A tryptophan in a loop is the landmark of this site on the PRELI/MSF1 domain-containing protein from Hymenoscyphus. It lies between a nonpolar patch, formed largely by strands, and a helix rich in charged residues. The binder is a helical minibinder of 65 residues.

Target sequence: MKVFSNEETFDYSWEEVSTANWRKYCPWNDKSTHVIAVDTLSRHVDTKTGILRTERLITCKQSAPKWLSSLFGASDTSHVFETSYVDPESKKVTMVSQNLTWSNILSVRESVVYQPLSATRTQFKQDAKVTALCGGWQKVKTAVEDNAVKTFKENAIKGKEGFEAVLEMSRRVFSEERQREQEKMAAS

Starting design: MLSREEAMQVIIFALRLMGIDLNSEEAKEYVEAVKEYLESKGGDVGFDDLLDFVQREYEKRRERQ

The predicted pose of the binder on its target:
Amino acid sequence: MKVFSNEETFDYSWEEVSTANWRKYCPWNDKSTHVIAVDTLSRHVDTKTGILRTERLITCKQSAPKWLSSLFGASDTSHVFETSYVDPESKKVTMVSQNLTWSNILSVRESVVYQPLSATRTQFKQDAKVTALCGGWQKVKTAVEDNAVKTFKENAIKGKEGFEAVLEMSRRVFSEERQREQEKMAAS
Amino acid sequence: MLSREEAMQVIIFALRLMGIDLNSEEAKEYVEAVKEYLESKGGDVGFDDLLDFVQREYEKRRERQ
């Protein structure tokens, strides 16, 4: 079993982060190149809690070493199930994901939390657990886990960069709209 | 795509997310703006379209305080 933890600060308000969450996979995201398809399976606001719950099936490029493909079968793609929760009451965005591809031999679970740190900054906390479920020798289990951690880290960097691109474009678009609105009011 | 009830839940969610008091006159202005938007589209508005509309209204108004 391997555990990964990361904490970072985004120089964006929680409001910016939370509203960008529903645009995370929009065309402004040109950095998550490992993602080839996103299907929203459900999305609704819970009437009791006010929490927006979204379930997504994410299809990614599969890039496994030959030795791993030979042992467990080749696949062109992998599938990840992501559930997100946007809670305006507690000011918390939570995202939980798990692999569906090779789930009988490998478990990859991720939890991401966004919370306000200040009026202009948001804290990002990321935790992942990678566990080989395959039988056999400990060297094989360790090698499966090490490869999965490497792939997870590479994809996490792309995912973070993609979300940052959405945040940057969102800020630019709304700054330009505010400027146009101010000019319109001054001219009237 | 969205029922009237679903649209109201989306508006409430968005207003809470943006820190707007649901009992305020400002919140009523958003609801009226959304009603006009929905009418202009003949009710053919999806979840993401409505969220985007409310956010754009918020960004237009934040400099008026």

All structures and binding outcomes here come from computed models of the complex, and none is measured.

At the start, the binder's first helix sets F13 against the target's tryptophan, W22, and the patch of V45, L52, V86 and P88. Its third helix runs from the target's R43, past W22 and R23, to F174, E177 and R178. Each mutant is made from, and compared with, the best design so far, called the working design.

The L51→F mutant is expected to bind about as well as the starting design. Binder L51 touches target W22, and the larger ring also reaches T19. However, binder L17 and Q55 lose their packing on W22 and T19 respectively, and D52 loses its hydrogen bond to W22. Gains and losses may cancel, and leucine stays.

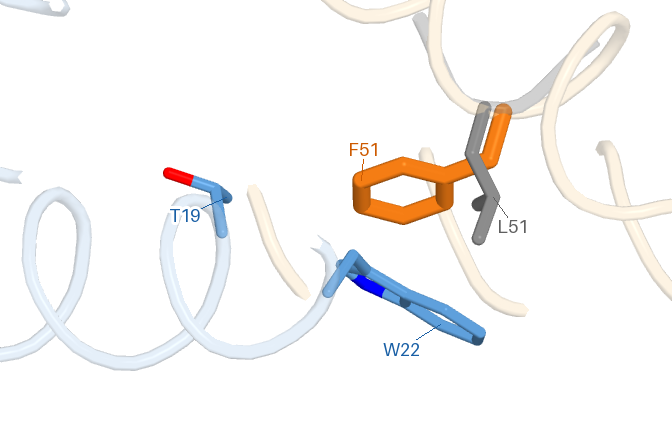
L51→F beside target T19 and W22, with the old side chain gray, the new one orange and target residues blue, as in every close-up. In every panel, a dashed line is a polar contact in that particular model; a bond that most other predictions lack is treated as absent in the text.

With R16→Y, a much weaker binder is expected. Binder R16 rests on P88 in a target loop, next to the acidic E89, and the mutant cannot be placed reliably. A flexible, positive side chain may suit this spot better than a rigid, neutral ring. Arginine is kept.

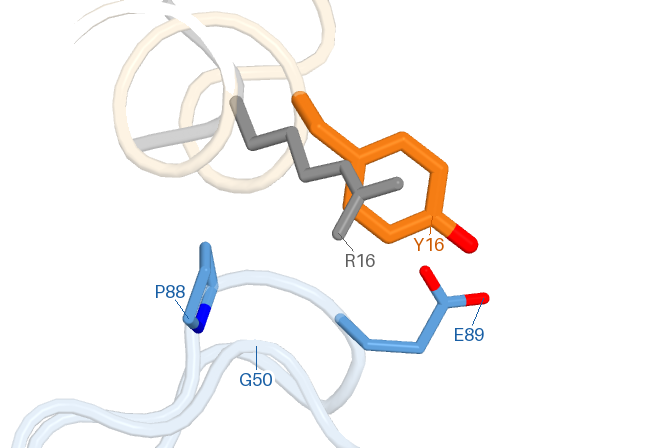
R16→Y near target G50, P88 and E89, with the mutant laid onto the earlier design's pose.

E59→D is also expected to be a far weaker binder. Binder E59 lies against target F174 and forms a salt bridge with R178, while the mutant has no dependable pose. Aspartate keeps the charge but is one carbon shorter, which suggests that reach matters. Glutamate remains.

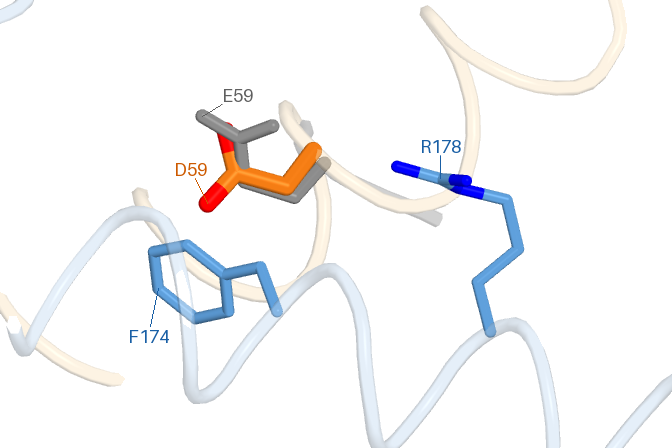
E59→D beside target F174 and R178.

E63→R leaves the expected binding essentially unchanged. Binder E63 forms a salt bridge with target R178. The arginine still packs there, now with like charges close together, and binder R56 gains packing on target E177. Since reversing the charge costs so little, the original bridge seems to add little overall. The mutation is not adopted.

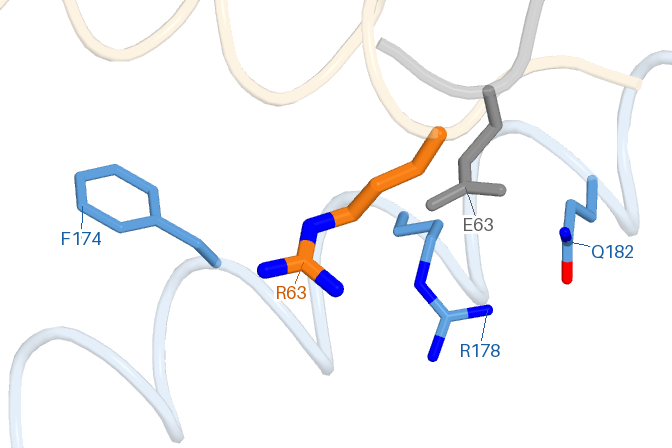
E63→R near target F174, R178 and Q182.

F13→E is expected to make a much weaker binder. The binder's phenylalanine covers target W22, V45, L52, V86 and P88, and without it the model finds no convincing arrangement. Glutamate would give up that ring packing and press a charge into a greasy surface, a likely reason for the loss. F13 stays.

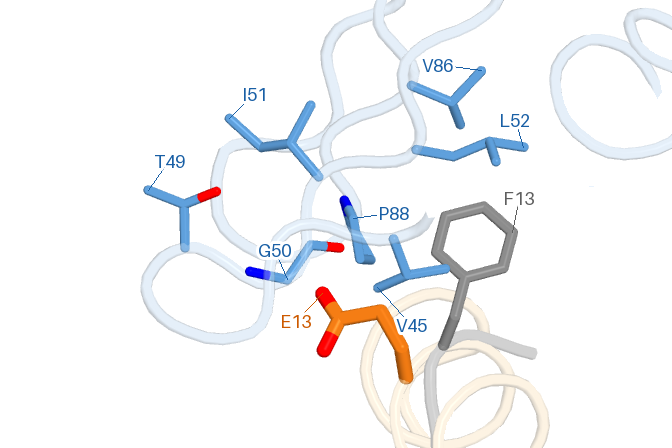
F13→E near target V45, L52, V86 and P88, with the mutant laid onto the earlier design's pose.

For E59→P, the expectation is again a far weaker binder, with an uncertain pose. Proline cannot reproduce the glutamate's salt bridge to target R178, and it removes a backbone hydrogen bond donor from the binder's third helix. Either could contribute, and the mutant is dropped.

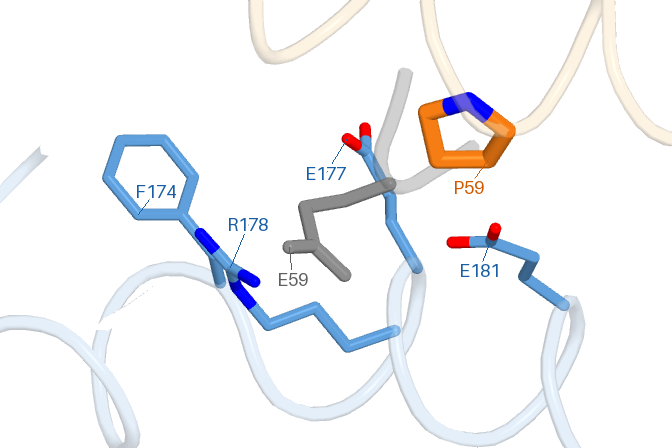
E59→P near target F174, E177, R178 and E181.

The E63→G mutant is expected to be a stronger binder. Glycine gives up the bridge to target R178 and only grazes R178, E181 and Q182. Its neighbors engage instead: binder K60 gains packing and a salt bridge with target E177, and binder R62 packs on R178. Removing the side chain may let this end of the helix settle against the target, which neither glutamate nor arginine would allow. This becomes the working design.

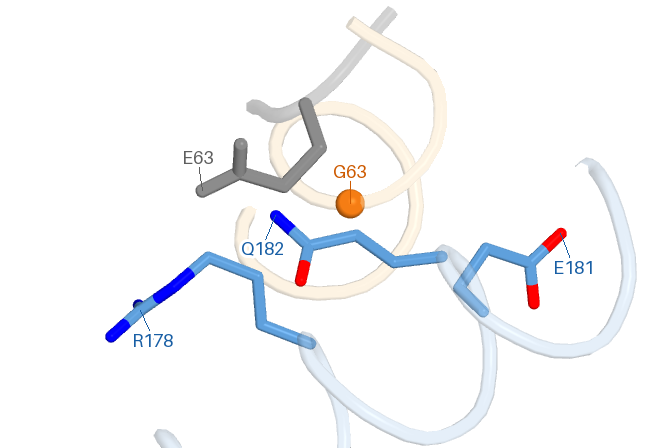
E63→G near target R178, E181 and Q182, with the old binder laid onto the new pose.

Combining F13→T with E59→Y gives what is expected to be a weaker binder. The small threonine only skims target V45, G50 and L52. The tyrosine retains contact with target F174 but loses E177 and the bridge to R178, and binder D52 no longer hydrogen bonds to target W22. Both mutations give up contacts, so the loss cannot be assigned to one. Neither is kept.

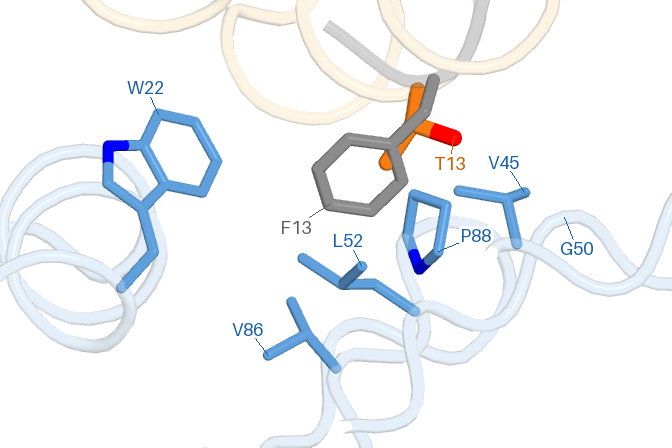
F13→T near target W22, V45, L52, V86 and P88.

R16→F together with E59→W is expected to bind much more weakly. In the working design, binder R16 forms a salt bridge with target E89, as binder E59 does with target R178. Aromatic rings can make neither bridge, and no trustworthy pose emerges. Their separate effects are unknown, and both are discarded.

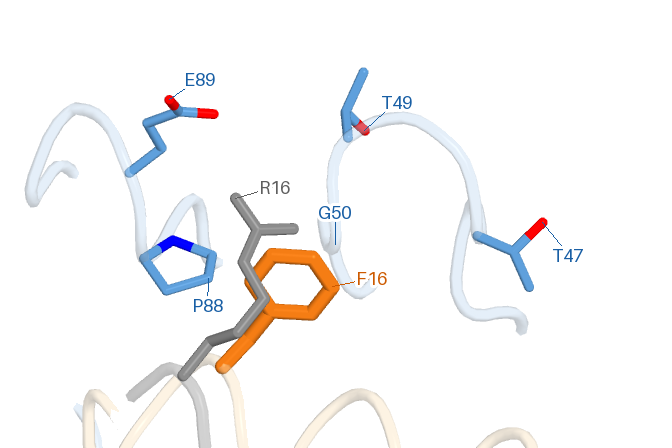
R16→F near target T47, G50, P88 and E89.

A stronger binder is expected from R56→Y. Binder R56 touches target F174 and forms a salt bridge with E177, whereas the tyrosine packs across V173, F174 and E177. The broader nonpolar contact appears to outweigh that bridge, along with the lost bridge from binder K60 to E177 and the lost packing of binder R64 on target E181. Y56 joins the working design.

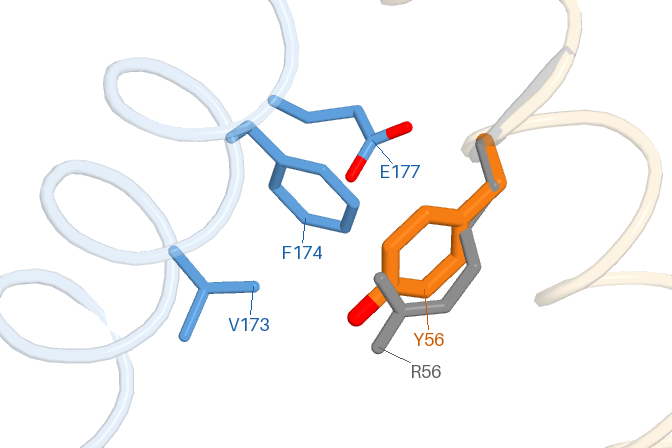
R56→Y beside target V173, F174 and E177.

L51→F, now made alongside G63 and Y56, is expected to be a stronger binder. As before, the ring spans target T19 and W22, while binder L17 leaves W22 and D52 loses its hydrogen bond. This time, though, binder M18 gains contact with T19, and binder F47 and D48 with W22, although F47 leaves target H44. That extra packing may explain why a previously neutral mutation now helps. F51 is carried forward.

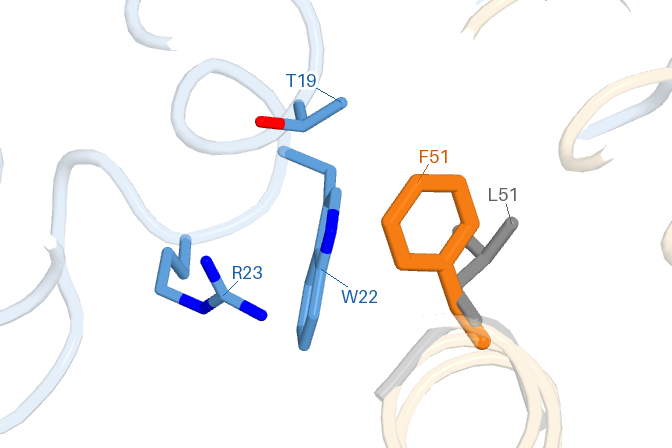
L51→F beside target T19, W22 and R23.

The double mutant F13→Y, F47→R is expected to be a far weaker binder and has no reliable pose. Binder F13 sits on the target's nonpolar patch, and binder F47 lies against target W22, R43 and L52. The pair would bring a hydroxyl to the patch and a positive charge near R43. Either may be unfavorable, and both phenylalanines stay.

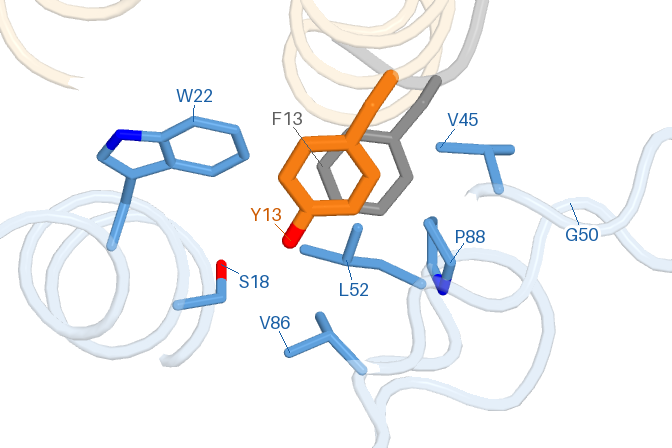
F13→Y near target W22, V45, L52, V86 and P88.

K35→E with K60→R is expected to give a stronger binder. Position 35, in the binder's second helix, makes no lasting target contact as either residue. R60 keeps the lysine's packing on target E177 and E181 and adds a salt bridge to E177, although binder E59 now lies near the like-charged target E15. The bridge is a plausible cause, but neither mutation is tested alone. Both enter the working design.

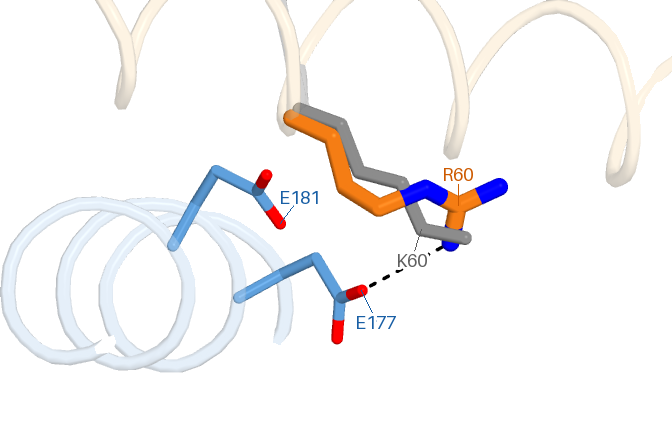
K60→R beside target E177 and E181.

Pairing F47→M with R64→L is expected to weaken binding greatly, and the pose is left in doubt. Methionine removes the ring that meets target W22, R43 and L52. Leucine cannot form the salt bridge that binder R64 makes with target E181 while packing on M185. Which matters more is unresolved, and neither is retained.

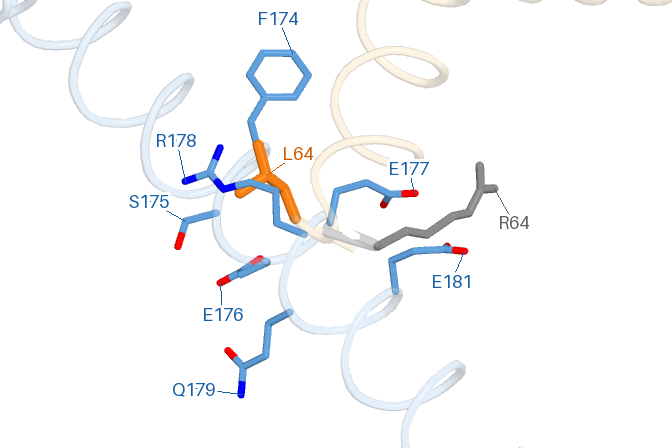
R64→L near target E177, R178 and E181, with the mutant laid onto the earlier design's pose.

The F13→I, Y56→R mutant is expected to be a much weaker binder, with no settled placement. Isoleucine is nonpolar but may cover the target's patch less well than a flat ring. Arginine undoes the earlier change that brought packing on target V173. The effects cannot be separated, and the working design stands.

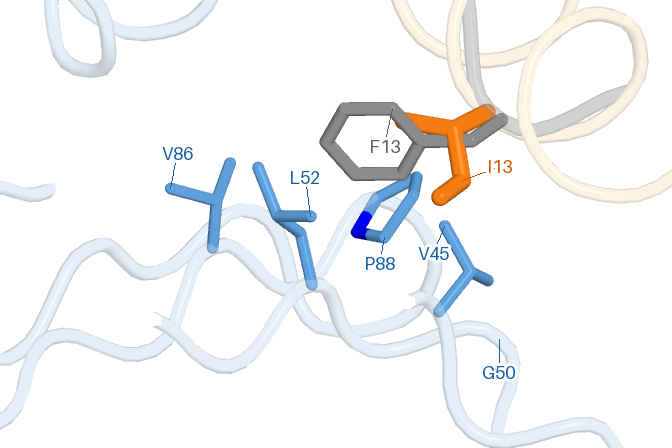
F13→I near target V45, L52, V86 and P88, with the mutant laid onto the earlier design's pose.

With G63→E, a far weaker binder is expected. Glycine only brushes target R178, E181 and Q182, yet restoring the original glutamate leaves no credible pose. This supports the idea that the binder's helix needs clearance here more than another charge pair. Glycine is retained.

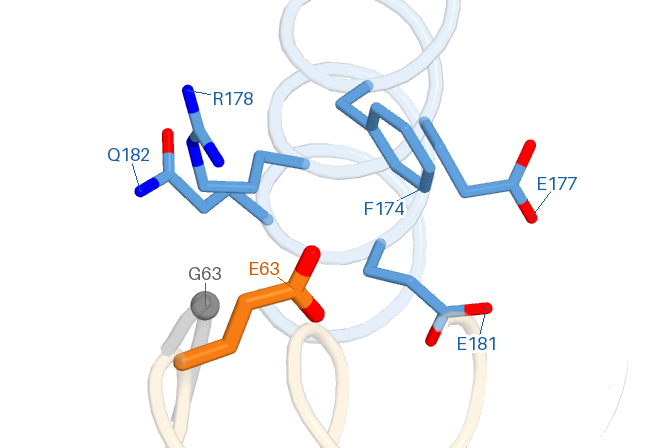
G63→E near target E177, R178, E181 and Q182.

Q9→R plus F13→V is expected to produce a much weaker binder, whose position is uncertain. Binder Q9 lies on target V45 and T47, at the rim of the patch that F13 covers. Valine probably leaves that patch underfilled, but the longer, charged arginine could also contribute. Both are set aside.

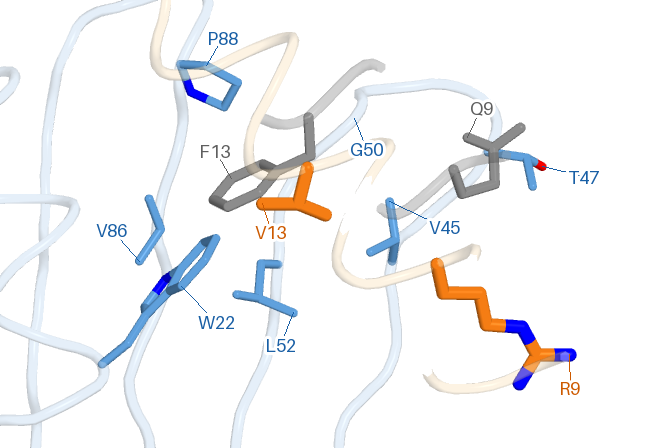
F13→V and Q9→R near target V45, T47, L52, V86 and P88.

F13→Y on its own is expected to be a far weaker binder. The tyrosine still covers target V45, L52, V86 and P88, and also reaches W22. Binder Q9 loses target T47 and binder L17 loses S18 and V86, while binder D48, Q55 and E59 gain contacts. These shifts do not explain so large a drop, though the hydroxyl may be poorly accommodated in nonpolar surroundings. Phenylalanine stays.

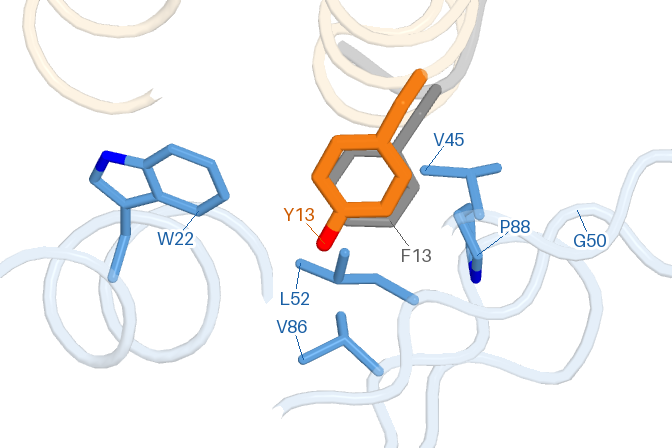
F13→Y near target W22, V45, L52, V86 and P88.

The best design overall carries K35→E, L51→F, R56→Y, K60→R and E63→G. Its interface is modelled with confidence, and it is expected to be a much stronger binder than the starting design.

Final design: MLSREEAMQVIIFALRLMGIDLNSEEAKEYVEAVEEYLESKGGDVGFDDLFDFVQYEYERRRGRQ

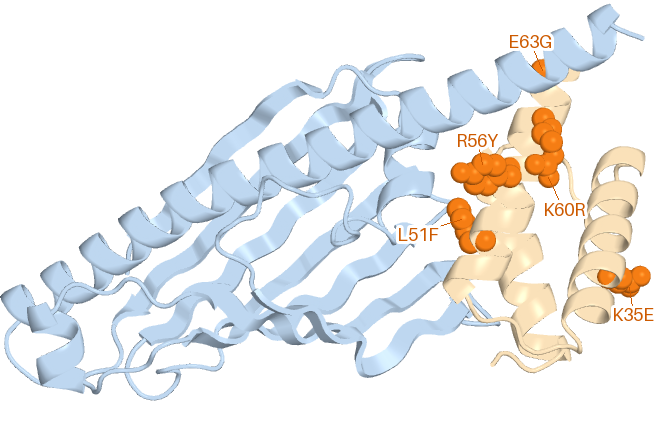
The whole final complex, with the target pale blue, the binder pale orange and side chains that differ from the start as orange spheres.

For this target, the predictions favor an aromatic core bordered by long charged side chains. Binder position 13 wants phenylalanine on target V45, L52, V86 and P88, and position 56 favors tyrosine against V173, F174 and E177. Phenylalanines at binder 47 and 51 meet target W22, though 47 is never varied alone and F51 helps only in the design that already has G63 and Y56. Around this core, the favored salt bridges join binder R16 to target E89 and binder E59 to target R178, with binder R60 and R64 pairing with target E177 and E181 on less direct evidence. Position 63 does best as glycine. The predictions argue against glutamate or tyrosine at 13, aromatic rings at 16, aspartate or proline at 59, and a long side chain at 63.